The target was the addiction module toxin RelE from Candidatus Nomurabacteria.

Target sequence: MEIRYYTEDILKFILSLEKKSSSSIDRLILLLHKCGNEIKMPYSKALGGGLFELRKLGKRQIRVIYCFHNQEAFILHVFEKKDNLISKQDLDLAKFRKATLA

Starting nanobody, numbered sequentially along the chain: QVQLVESGGGLVQAGGSLRLSCAASGRIDSNYGMGWFRQAPGKERDIVAAINLSRGTTYYADSVKGRFTISRDNAKNTVYLQMNSLKPEDTAVYYCNAERVGGAESGARQSWGQGTQVTVSS

All structures and outcomes here are computer predictions, and none has been tested in the lab.

The first variant paired R55E in the nanobody's CDR2 with R100Y in CDR3, and it scored below the starting design. Binder R55 had rested against the target's terminal residue, A102, while binder R100 only grazed target Y6. After the mutations, the nanobody could not be placed reliably on RelE. A glutamate may be unwelcome near the acidic end of the target chain, but either mutation could have been responsible.

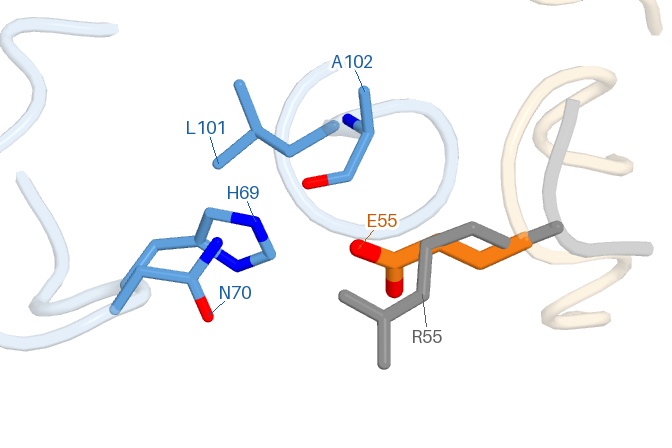
R55E overlaid on the earlier pose, with the old side chain in gray, the new one in orange and target H69, N70, L101 and A102 in blue. Only one of the repeated predictions is pictured each time, with dashes for its possible hydrogen bonds; the text counts only contacts that most of the models share.

G107F, in CDR3, also scored below the start. The glycine had made no lasting contact with the target, and the variant had no dependable binding pose. Glycine can adopt backbone angles that phenylalanine cannot, so the mutation may have disturbed the shape of the loop.

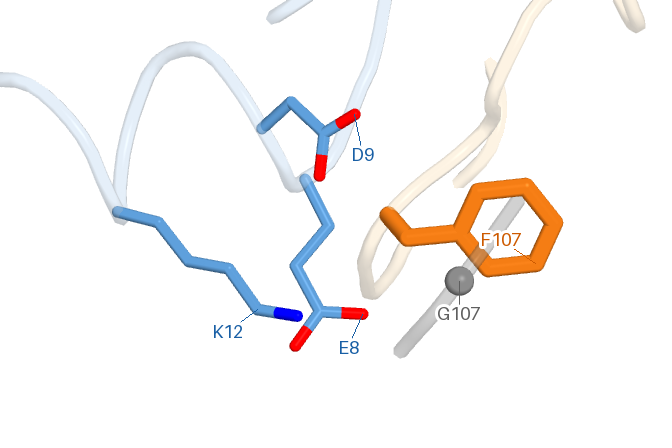
G107F overlaid on the earlier pose, near target E8, D9 and K12.

Further along CDR3, Q110D scored below the starting nanobody. The glutamine had brushed target L93 and F96, and with aspartate the predicted complex became uncertain. A short, charged side chain is plausibly a poor neighbor for these hydrophobic residues.

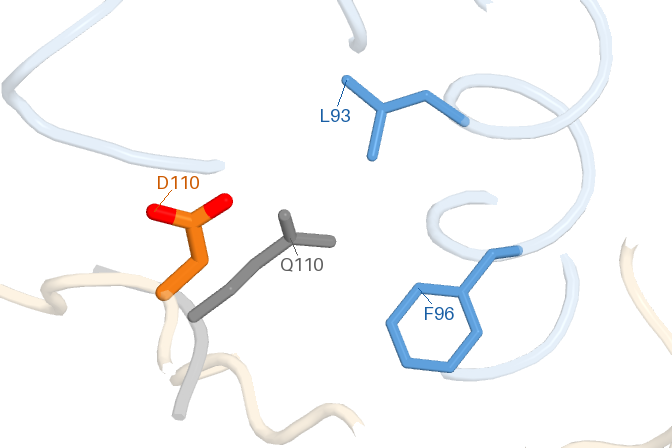
Q110D beside target L93 and F96.

Combining Y59R in CDR2 with G103R in CDR3 gave a variant that scored below the start. Binder Y59 had lain against target K95 and A99, and binder G103 had formed a backbone-to-backbone hydrogen bond with target E8. No convincing arrangement emerged for the variant. Putting a positive charge beside target K95 could have hurt, though the two mutations were not tested separately.

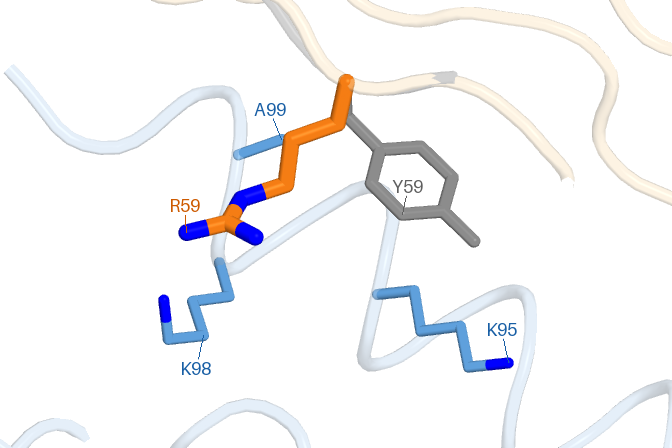
Y59R overlaid on the earlier pose, with target K95, K98 and A99.

The CDR3 mutation S106L scored below the starting design. Serine had made only glancing contact with target K12, and the leucine variant failed to settle into a trustworthy pose. So faint a contact does little to explain the result.

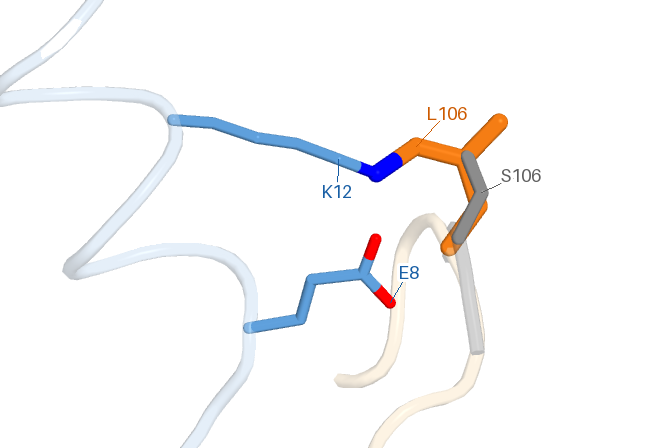
S106L near target E8 and K12.

N97V, at the base of CDR3, scored far above the start and became the current lead. The asparagine had pressed against F96, an aromatic residue on a target helix, whereas the valine touched that ring only lightly. The gain therefore did not come from any obvious extra contact. Valine favors the strand conformation found at the foot of this loop, and it avoids burying a polar amide beside a phenyl ring. Either effect might have helped.

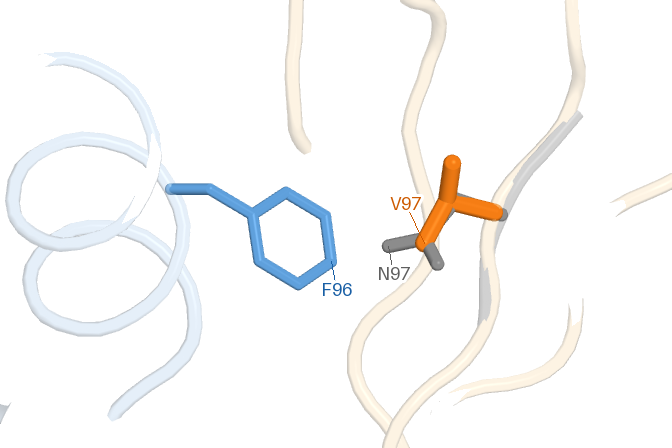
N97V next to target F96.

Adding Q110L produced a variant that scored above the current lead, so it was carried forward with N97V. Where glutamine had skimmed target L93 and F96, leucine nestled against both and against target D92. A hydrophobic side chain seems to suit this face of the helix, which also fits the earlier result with aspartate.

The nanobody shifted on the target as well, rearranging its framework contacts. Binder D46 lost its salt bridge to target K88 but also escaped the like charge of target D92, and binder I47 lost its backbone hydrogen bond to that aspartate. In exchange, target K88 formed a salt bridge with binder E44 and a hydrogen bond with the backbone of binder R45, while binder F37 met target D92. Some of the benefit may have come from this new seating.

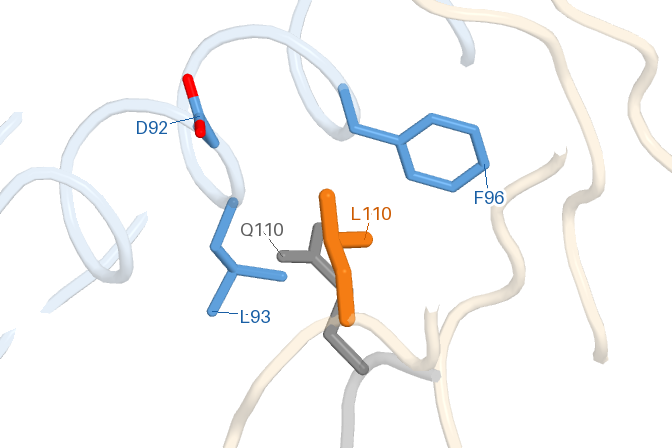
Q110L with target D92, L93 and F96, the old binder overlaid on the new pose.

A108G, in CDR3, scored below the current lead. Alanine and glycine both sat at the fringe of target L93 and R97, so little changed locally. Elsewhere, binder E99 lost contact with target L93, and binder E105 came away from target D9 and I10. Removing the methyl group may have loosened a loop that held those glutamates in place.

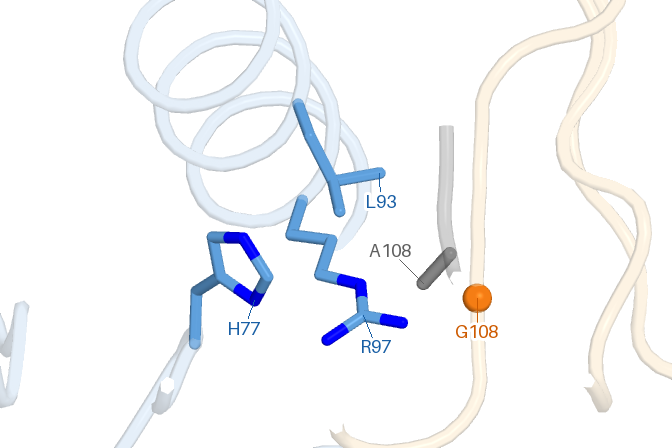
A108G with target H77, L93 and R97.

The next variant carried G33N in CDR1 and T57S in CDR2. It scored above the current lead and replaced it, bringing both mutations forward. Binder G33 had hardly reached target F96, but asparagine fitted against target F96 and T100 and hydrogen-bonded to target Y6. At binder position 57, serine kept threonine's hydrogen bond to the backbone of target A102 while giving up the packing against it.

Binder R55 also gained a hydrogen bond to that backbone. The backbone of binder G103 gained one to target D9, although binder E105 lost its contact there. The asparagine is a tempting explanation, since it filled space and found a polar partner, but neither mutation was tried alone.

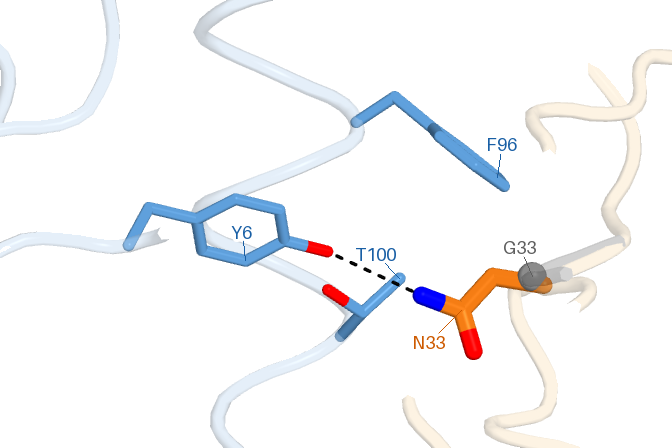
G33N among target Y6, F96 and T100.

With L110F, the design scored below the current lead. Phenylalanine covered the same target residues as leucine: D92, L93 and F96. The difference appeared at binder E105, which lost its packing against target F13 and V78 and its hydrogen bond to the V78 backbone. The larger ring may have nudged the rest of CDR3 out of position.

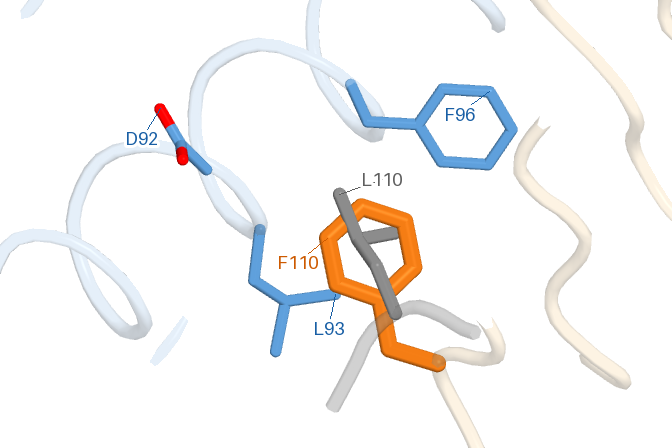
L110F against target D92, L93 and F96.

Tryptophan at the same position, L110W, likewise scored below the current lead. It too lay against target D92, L93 and F96, and binder N33 picked up a hydrogen bond to target T100. However, binder G103 lost its backbone hydrogen bond to target D9, and binder E105 separated from target I10 and F13. Both aromatic residues thus kept the local contacts while others along the loop were lost, suggesting a limit on useful bulk here.

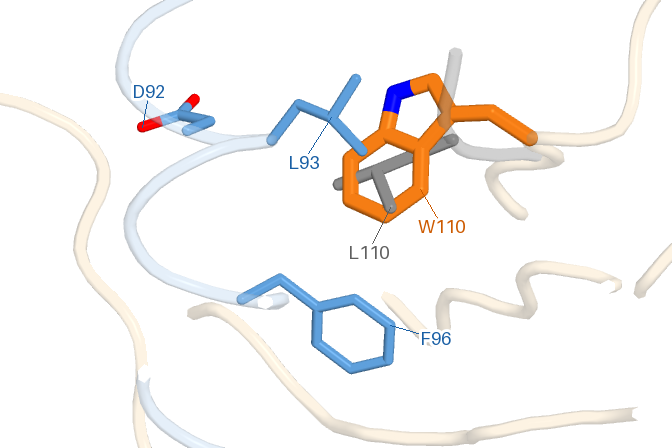
L110W with target D92, L93 and F96, the old binder overlaid on the new pose.

Pairing L110W with another CDR3 mutation, G102Q, also scored below the current lead. Binder G102 had lightly touched target T7 and D9, while glutamine found no consistent partner. Tryptophan kept its place on the helix, and binder G103 and E105 lost the same contacts as with L110W alone. That points to the tryptophan as the likely cause, with glutamine offering no rescue.

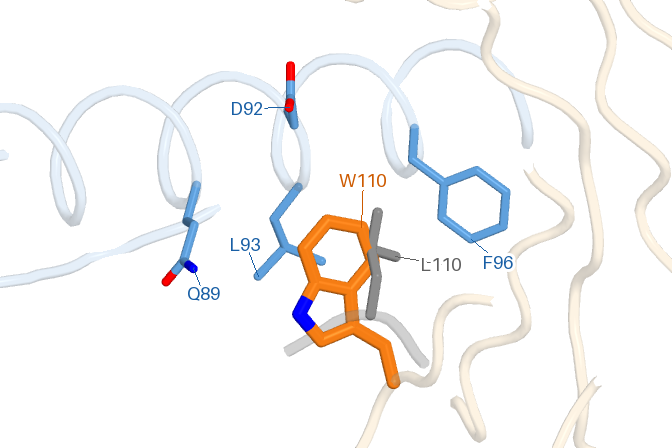
L110W in the paired variant, with target Q89, D92, L93 and F96 and the old binder overlaid on the new pose.

E99Y, in CDR3, scored below the current lead. The glutamate had lain along target L93, F96 and R97 and formed a salt bridge with the arginine. Tyrosine preserved the packing but replaced the salt bridge with a hydrogen bond. Binder F37 gained contact with target K95, the backbone of binder R45 switched from target K88 to K95, and binder R55 and S57 lost their hydrogen bonds to target A102. Glutamate probably suits this spot because it supplies both packing and a complementary charge without a bulky ring.

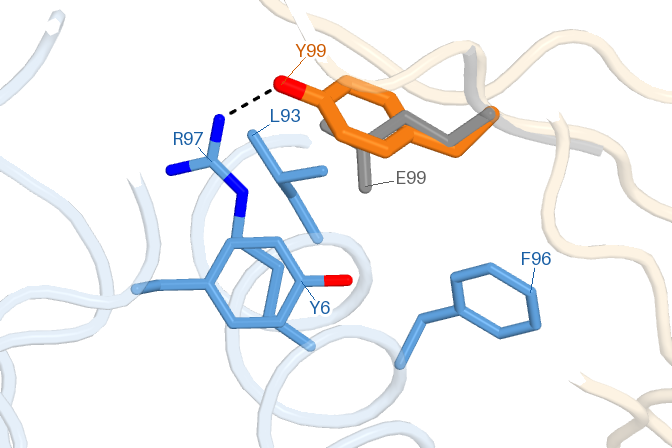
E99Y with target Y6, L93, F96 and R97.

The CDR1 mutation G35K scored far below the current lead. Glycine had sat just within reach of target F96, and with lysine there was no credible docked arrangement. Binder N33, F37, I47 and A50 already surrounded that ring, so a long, charged side chain probably had neither room nor a suitable partner.

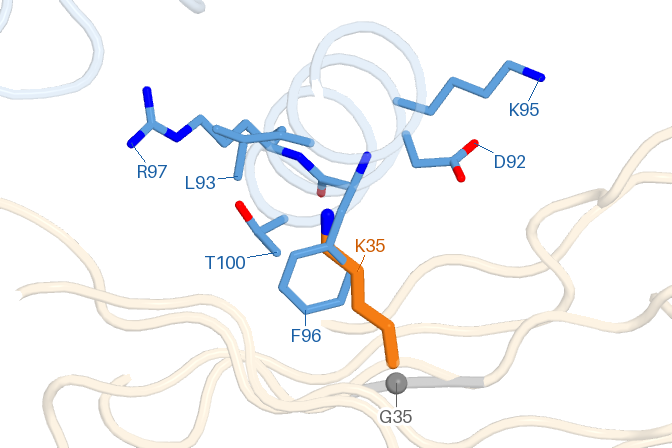
G35K overlaid on the earlier pose, with target D92, L93, K95, F96, R97 and T100.

G102K scored about level with the current lead and was not kept. Glycine had grazed target T7 and D9, and lysine only grazed D9. Despite their opposite charges, the lysine and aspartate formed no salt bridge, perhaps because both could stay comfortably surrounded by water.

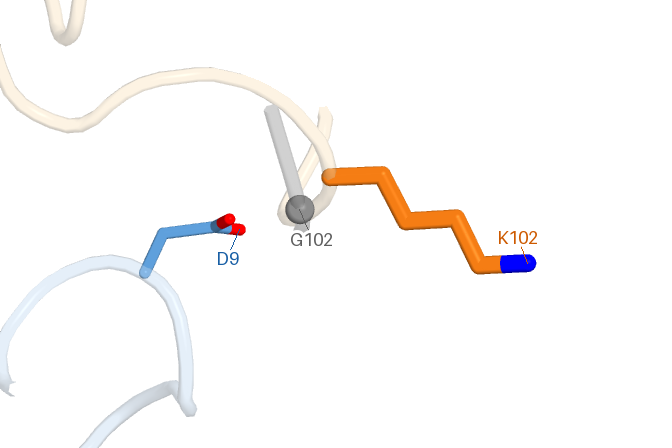
G102K near target D9.

One residue along, G103L roughly tied with the current lead, which stayed in place. The glycine's backbone hydrogen bond to target D9 gave way to a light touch from leucine, while binder I47 gained contact with target A99. Either the changes offset each other or that hydrogen bond mattered little.

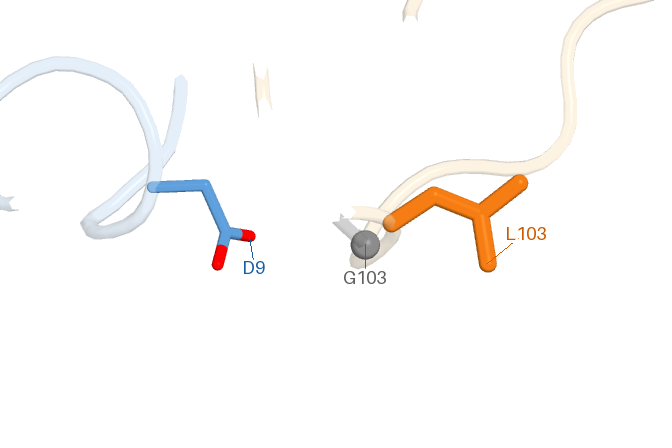
G103L beside target D9.

Back in CDR1, N33V scored far below the current lead. Valine still met target F96, but it lost asparagine's hydrogen bond to target Y6 and its packing against target T100. Farther away, binder E44 and R45 let go of target K88, and binder R55 lost its hydrogen bond to target A102. New contacts from binder I47, Y59 and E105 evidently did not compensate. Valine had helped near the same target ring at binder position 97, but position 33 seems to need a polar group that can reach Y6.

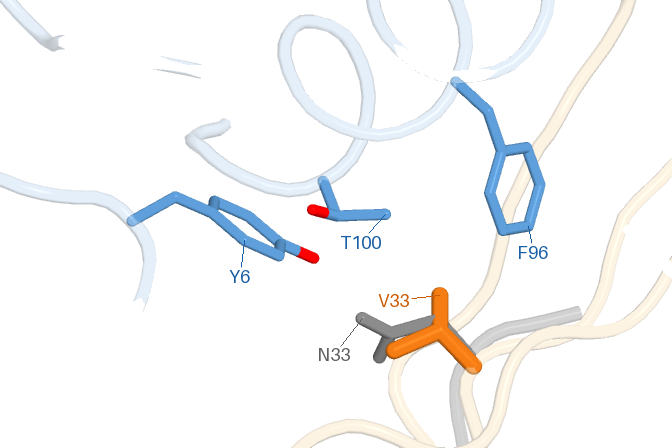
N33V with target Y6, F96 and T100.

Together, N52D in CDR2 and L110K in CDR3 scored far below the current lead. Binder N52 had hydrogen-bonded to the backbone of target T100, whereas aspartate made no stable contact. Lysine still lay against target D92, L93 and F96, but the links from binder E44 and R45 to target K88 and from binder R55 to target A102 disappeared. Aspartate lacks asparagine's hydrogen bond donor, and lysine brings a charge to a largely hydrophobic patch. Either could have been costly, and this variant could not distinguish between them.

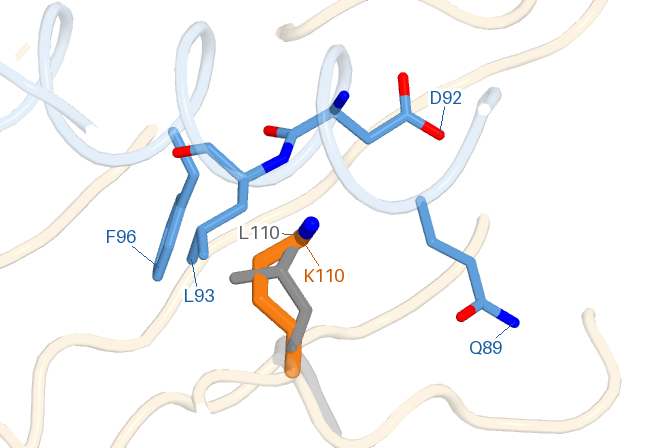
L110K against target Q89, D92, L93 and F96.

V101L, in CDR3, scored about the same as the current lead and was not carried forward. Valine had been in marginal contact with target Y6 and T7, and the longer leucine settled against Y6. That closer fit brought no clear predicted benefit.

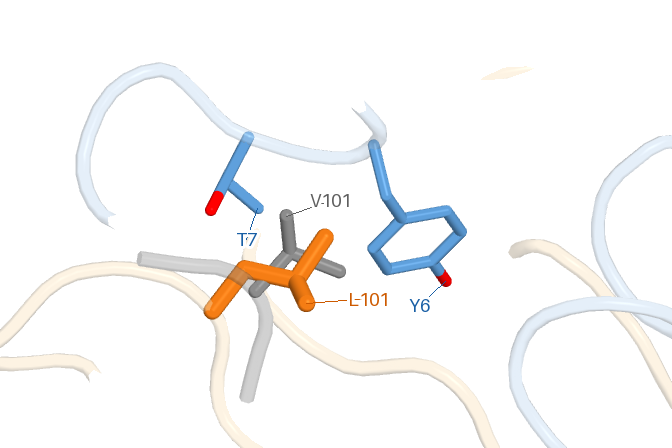
V101L near target Y6 and T7.

The best design overall carried G33N, T57S, N97V and Q110L. It scored far above the starting nanobody, and its interface was predicted with confidence.

Final sequence: QVQLVESGGGLVQAGGSLRLSCAASGRIDSNYNMGWFRQAPGKERDIVAAINLSRGSTYYADSVKGRFTISRDNAKNTVYLQMNSLKPEDTAVYYCVAERVGGAESGARLSWGQGTQVTVSS

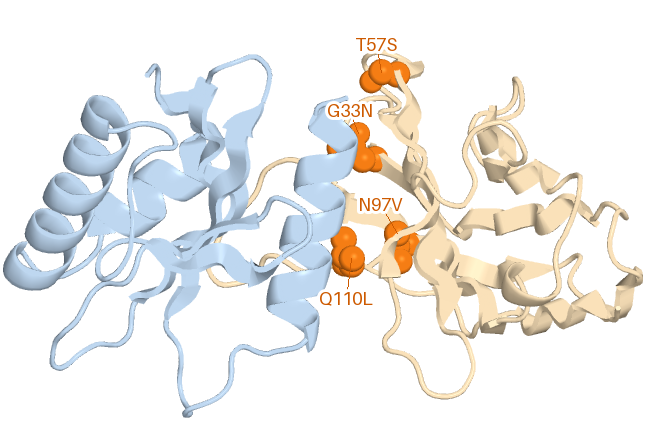
The final complex, with RelE in pale blue, the nanobody in pale orange and the side chains from G33N, T57S, N97V and Q110L as orange spheres.

Taken together, the predictions favored a binder that enclosed target F96 and followed the helix around it. In the final model, binder N33, F37, I47, A50, V97, E99 and L110 all lay against that ring, so the framework contributed alongside the loops. Among the residues tried, the preferred choices were a compact hydrophobic valine at binder position 97 and a medium-sized aliphatic leucine at 110. Polar residues were favored where they had a specific partner: asparagine at 33 for target Y6, and glutamate at 99 for target R97.

Around this core, the favored design was anchored largely by polar contacts. Binder E44, R45 and D46 formed salt bridges with target K88, D92 and K95, respectively, and binder N52, R55 and S57 hydrogen-bonded to the target's backbone from T100 to A102. Binder E105 reached target I10, F13, H77, V78 and R97, and several lower-scoring variants lost part of that attachment.

The predictions argued against aromatic bulk at binder positions 99 and 110, aspartate at 110, lysine at 35 and valine at 33. They also counseled care in the CDR3 stretch from 106 to 108, where mutations hurt even though the original residues had scarcely touched the target. Larger side chains tried singly at binder positions 101 to 103 were tolerated but offered no gain, so the better prospects for predicted binding lay in matching size and polarity around target F96.